Design review of a minibinder against a bacterial nucleotidyltransferase domain

The starting design is a 73-residue minibinder built around a sheet of beta strands, and it has no dependable modelled position on its target, a bacterial polymerase beta nucleotidyltransferase domain-containing protein. All structures and binding effects described here are predicted by computer and do not come from experiments.

Target sequence: MMVENTGLSREDVHSIQQTLRRFPRISEAILYGSRAKGNYRPGSDIDLTLIGNELSHQDLLDIELALDDLLLPYKIDLSLHHQVDNPQLIDHINRVGKLFYKAAS

Starting binder sequence: MYRVTLLSAYRRRNKALFIFEIEDPDGNEYDVAVAVRIDDGEIKKYKVESSLSKEEVLRLVEPYLPILVKLLQ

Predicted structure:
Amino acid sequence: MMVENTGLSREDVHSIQQTLRRFPRISEAILYGSRAKGNYRPGSDIDLTLIGNELSHQDLLDIELALDDLLLPYKIDLSLHHQVDNPQLIDHINRVGKLFYKAAS
Amino acid sequence: MYRVTLLSAYRRRNKALFIFEIEDPDGNEYDVAVAVRIDDGEIKKYKVESSLSKEEVLRLVEPYLPILVKLLQ
Repeated sequence: MMVENTGLSREDVHSIQQTLRRFPRISEAILYGSRAKGNYRPGSDIDLTLIGNELSHQDLLDIELALDDLLLPYKIDLSLHHQVDNPQLIDHINRVGKLFYKAAS
Repeated sequence: MYRVTLLSAYRRRNKALFIFEIEDPDGNEYDVAVAVRIDDGEIKKYKVESSLSKEEVLRLVEPYLPILVKLLQ
């Protein structure tokens, strides 16, 4: 799955997706923020919100640790989509969000 | 003359991320991100995001990286 116009290499996208695949409770991951809008700079964060009804805070911590094991030249900010309650953030994700990862069956 | 400015530094566990601004002799400015993996206080691997090549970036910033890693420990 390709995420175009984000400044992320295919190799980096693939590495992140493969890491997320290790966590079966993740249904989807949505990219938002500057990389989704196309106004990123080198080192800009990767903003991902994770979709999965059974995802817990412990899952989030475990996923963060697994992503830290990747050597990437950016910081990955994770959130649980079902816990996002800021209206401006919800609107932003809805307007600019790009599907980054979807679990295979 | 190239000028290298450290804009930010971040460390989490065995990874550090450095953001530099590099100015070339003509005055062009480049934002550069360098991630390093650290094991036992030593840098084991590099990854670079920049419009400059990885080789050029490392030539310019590598002298600073060991010191910066020590300061973040």

Step 1 makes the change V48L in the binder's fourth strand, where Val48 has no contacts that can be assigned. Predicted affinity is essentially unchanged. Leu48 only grazes the target's Pro73, so the extra carbon probably adds little buried surface. The starting design stays in place.

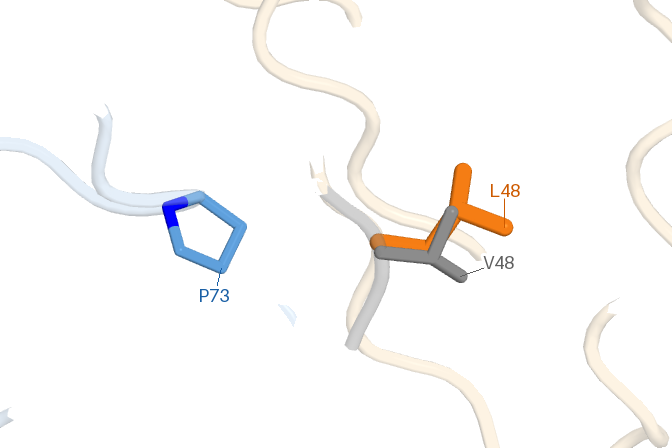
V48L beside the target's Pro73, with the old side chain in gray, the new one in orange and target residues in blue. Only one of the repeated predictions is pictured each time, with dashes for its possible hydrogen bonds; the text goes by what most predictions agree on, which may be fewer bonds.

Step 2 tries A33D+E49I, adding a charge to the binder's third strand and removing one from the fourth. Neither old residue has a known partner. The pair is disfavored by the calculation and is dropped. This variant also lacks a reliable placement, so there are no contacts to explain the result.

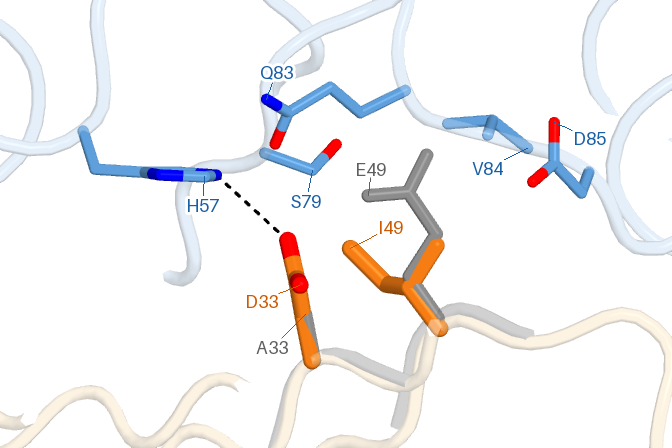
A33D+E49I, with the old binder laid onto the new pose, near the target's His57, Ser79, Gln83, Val84 and Asp85.

Step 3, S51E+S53T, replaces two serines in a binder loop, again with no established contacts. The variant comes out ahead in the prediction and becomes the best design so far. Neither Glu51 nor Thr53 touches the target consistently, so any benefit is presumably indirect, perhaps through loop shape or overall charge. The binder now has a defined position, with its sheet against the target loops that hold Pro42, Leu71 and Pro73.

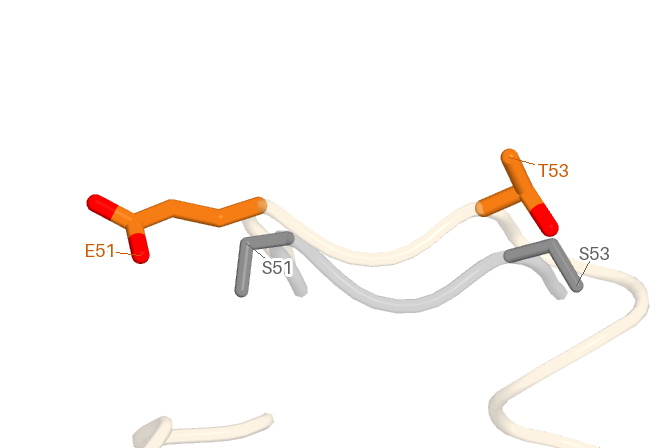
S51E+S53T, with no target residue close enough to be drawn.

Step 4 is A35F. The binder's Ala35, in the third strand, rests against the target's Leu71 and Pro73. Predicted affinity decreases sharply, and the change is discarded. The binder can no longer be placed with confidence. A methyl group lets the target loop come close to the sheet, and a phenyl ring probably does not fit in that space.

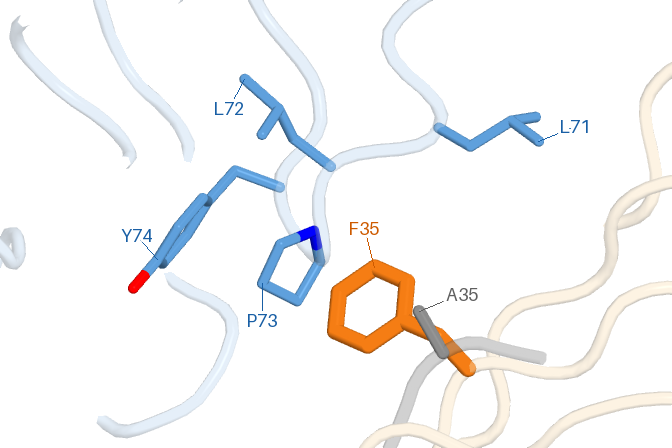
A35F with the target's Leu71, Leu72, Pro73 and Tyr74.

In step 5, D31S alters a third-strand aspartate that forms a salt bridge with the target's Arg41 and lies against its Pro42. The calculation disfavors the change, so Asp31 stays. Serine still meets Pro42 but has no charge to pair with Arg41. Elsewhere, binder Arg13 loses its salt bridge to target Asp69, binder Arg12 gains one to target Glu64, and binder Glu49 reaches target Tyr74. The missing Arg41 pairing may contribute, though with so much shifting it need not be the whole cause.

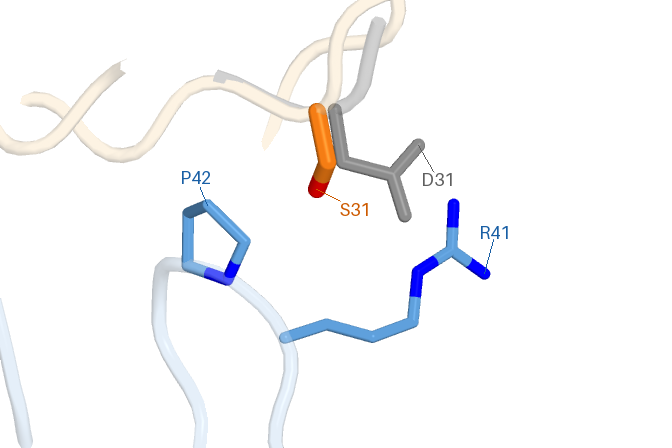
D31S with the target's Arg41 and Pro42.

Step 6 brings K47L to the fourth strand. The binder's Lys47 pairs with the target's Asp12 and also packs against its Leu71. The variant comes out far behind in the prediction and is set aside. It has no dependable pose. Leucine keeps the hydrocarbon character, but this site may prefer a flexible chain whose charged tip can reach water or a partner.

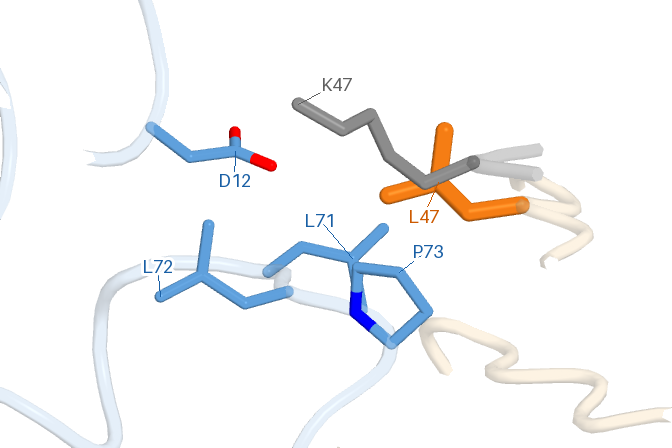
K47L with the target's Asp12, Leu71, Leu72 and Pro73.

Step 7 combines A35R+R37I in the third strand. Binder Ala35 sits against target Leu71 and Pro73, while binder Arg37 touches Leu71 and hydrogen-bonds to the backbone of target Asp69. The combination is strongly disfavored by the calculation and is not kept. No reliable placement remains. Arginine may crowd the alanine's space, and isoleucine has no side-chain donor for the hydrogen bond, so either could be responsible.

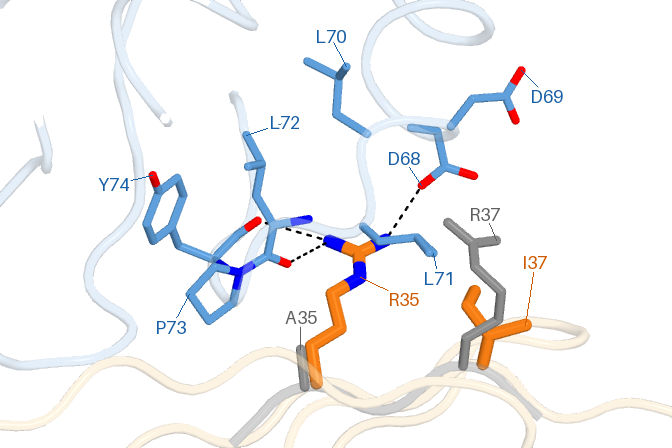
A35R+R37I with the target stretch from Asp68 to Tyr74.

Step 8, D31Y+K47E, changes the binder residues that form salt bridges with the target's Arg41 and Asp12 and lie against its Pro42 and Leu71, respectively. The variant comes out about level in the prediction, and the best design so far stands. Both bridges disappear, but Tyr31 still packs on Pro42 and Glu47 on Leu71. Binder Lys15 gives up its bonds to target Asp68 and Leu70, while binder Arg12 engages target Glu64 and binder Arg13 meets target Leu65. These gains may offset the losses. Neither original bridge seems indispensable, and the glutamate fits the idea that position 47 accepts a flexible chain of either charge.

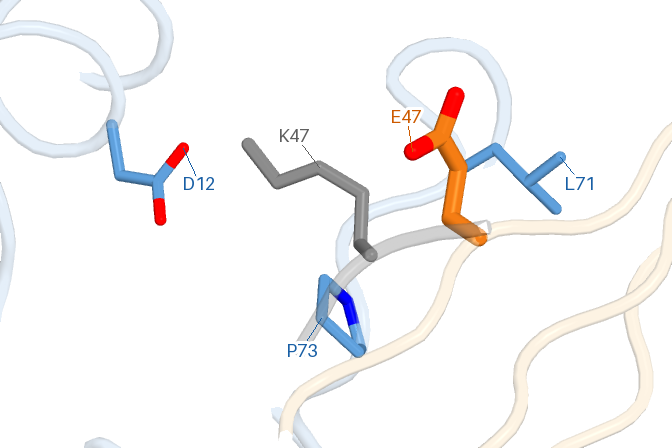
K47E with the target's Asp12, Leu71 and Pro73.

Step 9 is Y10R+E49P. Tyr10, in the binder's first strand, lies against the target's Lys75. Binder Glu49 forms a salt bridge with target Arg35, hydrogen-bonds to the backbone of target Gly43, and packs between target Pro42 and Pro73. Predicted affinity decreases by a large margin, and both changes are dropped. The pose becomes uncertain. Arginine would bring a positive charge toward Lys75, while proline cannot make the glutamate's polar contacts and tends to disrupt a strand. The two effects cannot be separated.

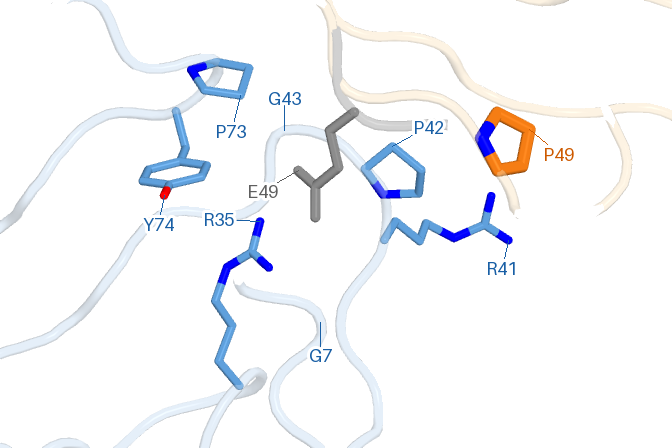
E49P, with the variant laid onto the earlier design's pose, among the target's Arg35, Arg41, Pro42, Gly43, Pro73 and Tyr74.

Step 10, K45E, reverses the charge of a fourth-strand lysine that touches the target's Leu71. The change is favored by the calculation and is carried forward. Glu45 keeps the Leu71 contact, and binder Glu49 now also packs against target Tyr74. Glu45 makes no new salt bridge, so the contacts explain little, although the sheet may settle a little more snugly.

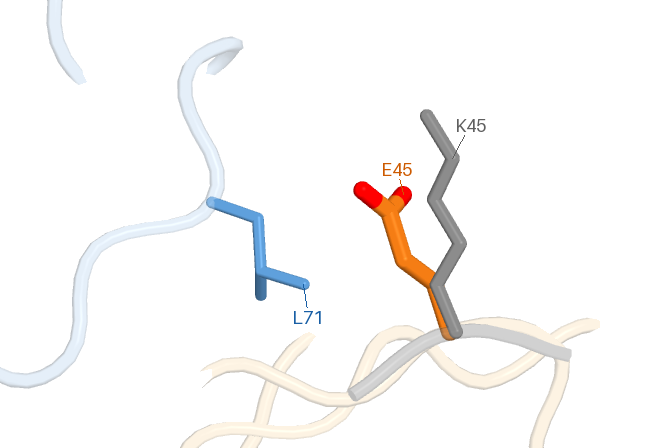
K45E with the target's Leu71.

Step 11 pairs A35R+K47Y. Binder Ala35 now rests on target Leu71, and binder Lys47 bridges to target Asp12 while lying along Leu71 and Pro73. The result falls far behind in the prediction and is not adopted. The binder again loses its defined position. Every larger residue tried at binder position 35 has accompanied this loss, which suggests crowding, though a rigid, uncharged ring at 47 could also contribute.

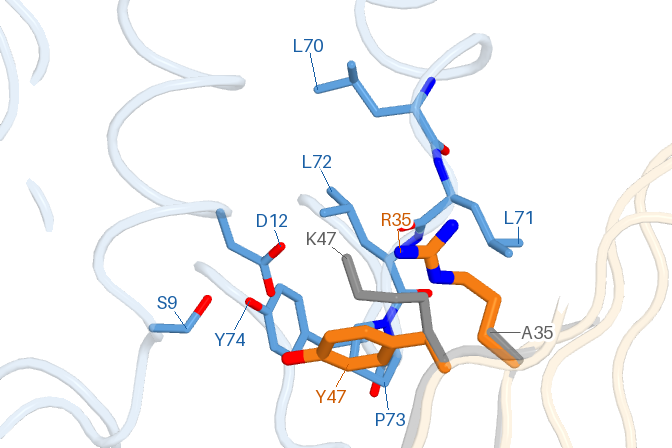
A35R+K47Y, with the variant laid onto the earlier design's pose, beside the target's Ser9, Asp12 and Leu70 to Tyr74.

Step 12 shortens two third-strand side chains with D31G+V36A. Binder Asp31 holds target Arg41 and Pro42, whereas binder Val36 only brushes target Leu71. The calculation strongly disfavors the pair, and it is dropped. Gly31 loses the salt bridge and scarcely meets Pro42, while Ala36 remains marginal. Binder Ala33 leaves target Pro73. Binder Arg13 loses its bridge to target Asp68 and meets target Leu65, and binder Lys15 trades the Asp68 backbone for that of target Leu72 and Tyr74. Both new residues favor strands less than valine does, so a loosened sheet may add to the lost Pro42 packing.

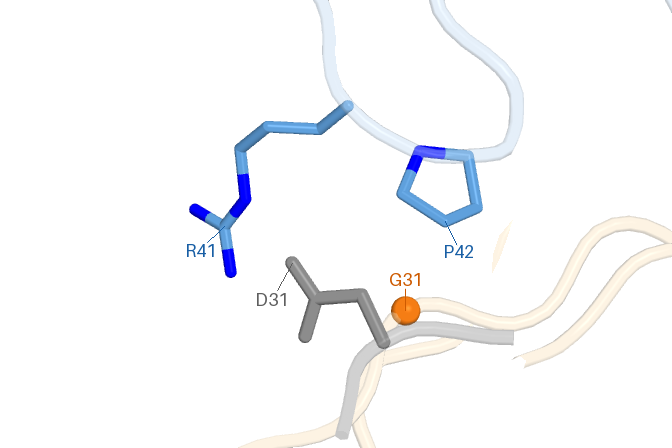
D31G with the target's Arg41 and Pro42.

Step 13 makes Y10E+I19L. Binder Tyr10 packs against target Lys75, and Ile19, in the binder's second strand, lightly touches target Pro42 and Gly43. Predicted affinity increases, making this the best design so far. Glu10 forms a salt bridge with Lys75, while Leu19 is as peripheral as the isoleucine was. The new charge pair is the likelier source of the gain, but neither change is tested alone.

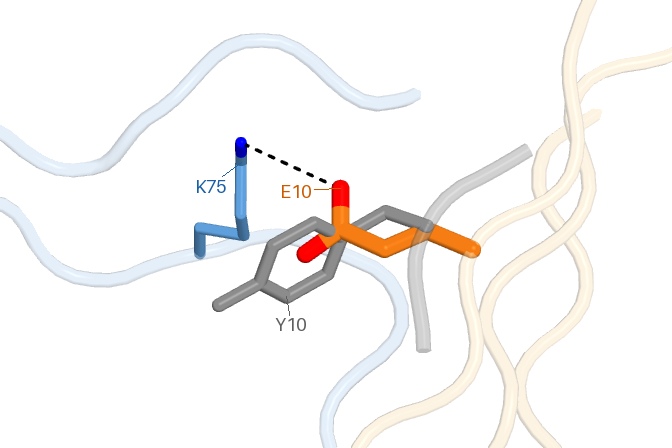
Y10E with the target's Lys75.

Step 14 is L17F, at a second-strand leucine that fits against the target's Pro73 and Tyr74. This variant comes out behind in the prediction, so leucine is retained. Phe17 makes only glancing contact with target Leu72 and Tyr74. Binder Ala33 moves from target Pro73 to Pro42, and binder Lys47 also loses Pro73. The larger, flatter side chain seems to nudge the sheet away from that proline.

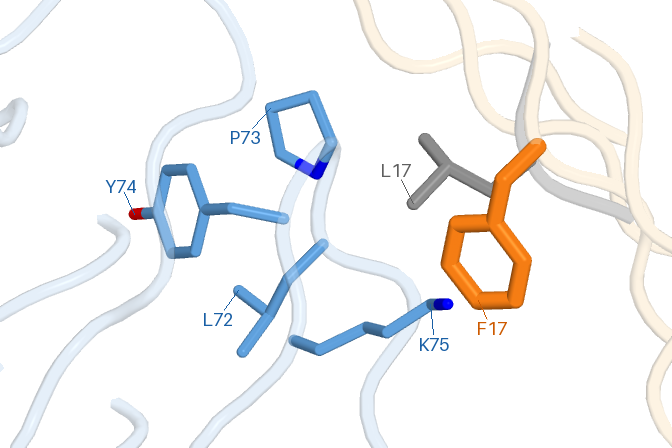
L17F with the target's Leu72, Pro73, Tyr74 and Lys75.

Step 15 applies Y46M+E49R to the fourth strand. Binder Tyr46 hardly reaches target Leu71, while binder Glu49 engages target Arg35, Pro42, Gly43, Pro73 and Tyr74. Predicted affinity decreases greatly, and neither change is kept. Met46 stays marginal. Arg49 packs on Pro73 and Tyr74 and hydrogen-bonds to the backbone of Pro42 and Pro73, but the Arg35 bridge and Gly43 bond are gone. Binder Lys15 loses its bonds to target Asp68 and Leu70, although binder Glu10 and Leu17 gain packing on target Lys75 and binder Lys47 bonds to the Leu70 backbone. A positive charge facing Arg35 plausibly displaces the binder, though Met46 may share the blame.

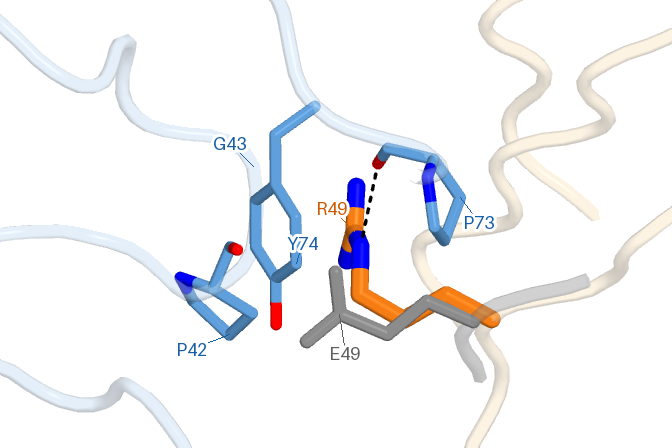
E49R, with the old binder laid onto the new pose, beside the target's Pro42, Gly43, Pro73 and Tyr74.

Step 16 is K15Y+V48M. Lys15, in the binder's second strand, forms a salt bridge with target Asp68, hydrogen-bonds to the backbone of target Asp68 and Leu70, and packs along Asp68 and target Leu71. Binder Val48 just grazes target Pro73. The pair is heavily disfavored by the calculation and is discarded. Tyr15 lies against Leu70 and Leu71 without any of the polar bonds, and Met48 still only skims Pro73. Binder Arg37 loses its bond to the target's Asp69 backbone, while binder Arg13 gains a salt bridge to that residue. The likely cost is the lysine's amino group, which suits the exposed carbonyls at the end of the target helix, though its effect is not isolated.

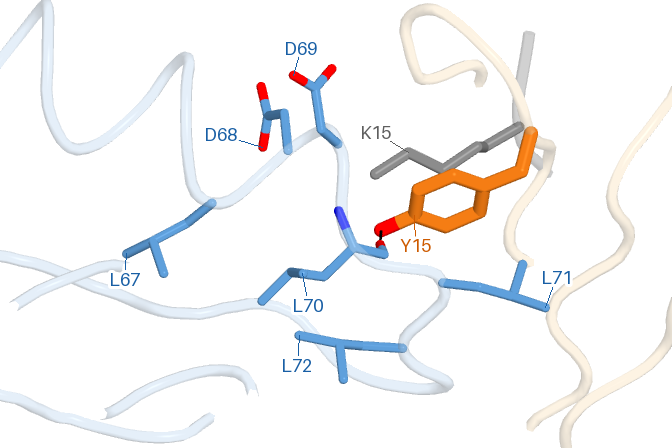
K15Y with the target stretch from Leu67 to Leu72.

The best design overall is the one from step 13, carrying Y10E+I19L+K45E+S51E+S53T. It comes out far ahead of the start in the prediction and has a confidently modelled interface.

Final binder sequence: MYRVTLLSAERRRNKALFLFEIEDPDGNEYDVAVAVRIDDGEIKEYKVESELTKEEVLRLVEPYLPILVKLLQ

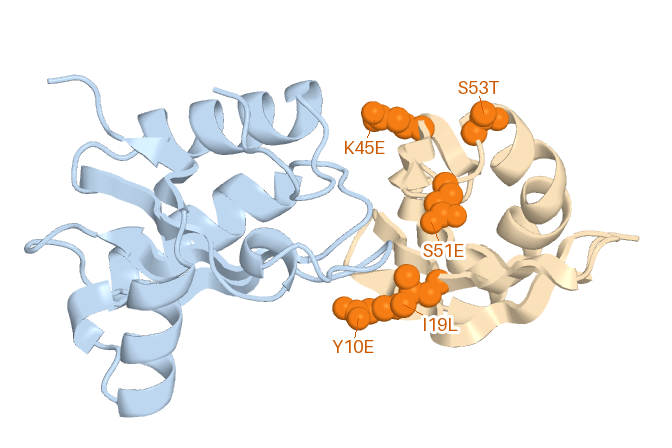
The whole final complex, with the target in pale blue, the binder in pale orange and the side chains that differ from the start as orange spheres.

Against this target, the predictions favor a sheet that lies close to the target's Leu71, Pro73 and Tyr74. That center is served by small residues at binder positions 33 and 35, leucine at 17, and the flexible stems of Arg37, Glu45 and Lys47. Around it, binder Arg13, Lys15 and Arg37 offer positive charges and hydrogen-bond donors to the target's Asp68 to Leu70. Acidic binder residues meet the target's basic ones: Glu49 with Arg35, Asp31 with Arg41, and Glu10 with Lys75. The Asp31 bridge, like that from binder Lys47 to target Asp12, appears replaceable when other contacts compensate. The loop residues Glu51 and Thr53 are favored as a pair despite making no steady contact.

The predictions argue against phenylalanine at binder position 17 or 35, leucine at 47, and serine at 31. With less certainty, since these come from paired changes, they also argue against arginine at 35, glycine at 31, and giving up Lys15, Arg37 or Glu49.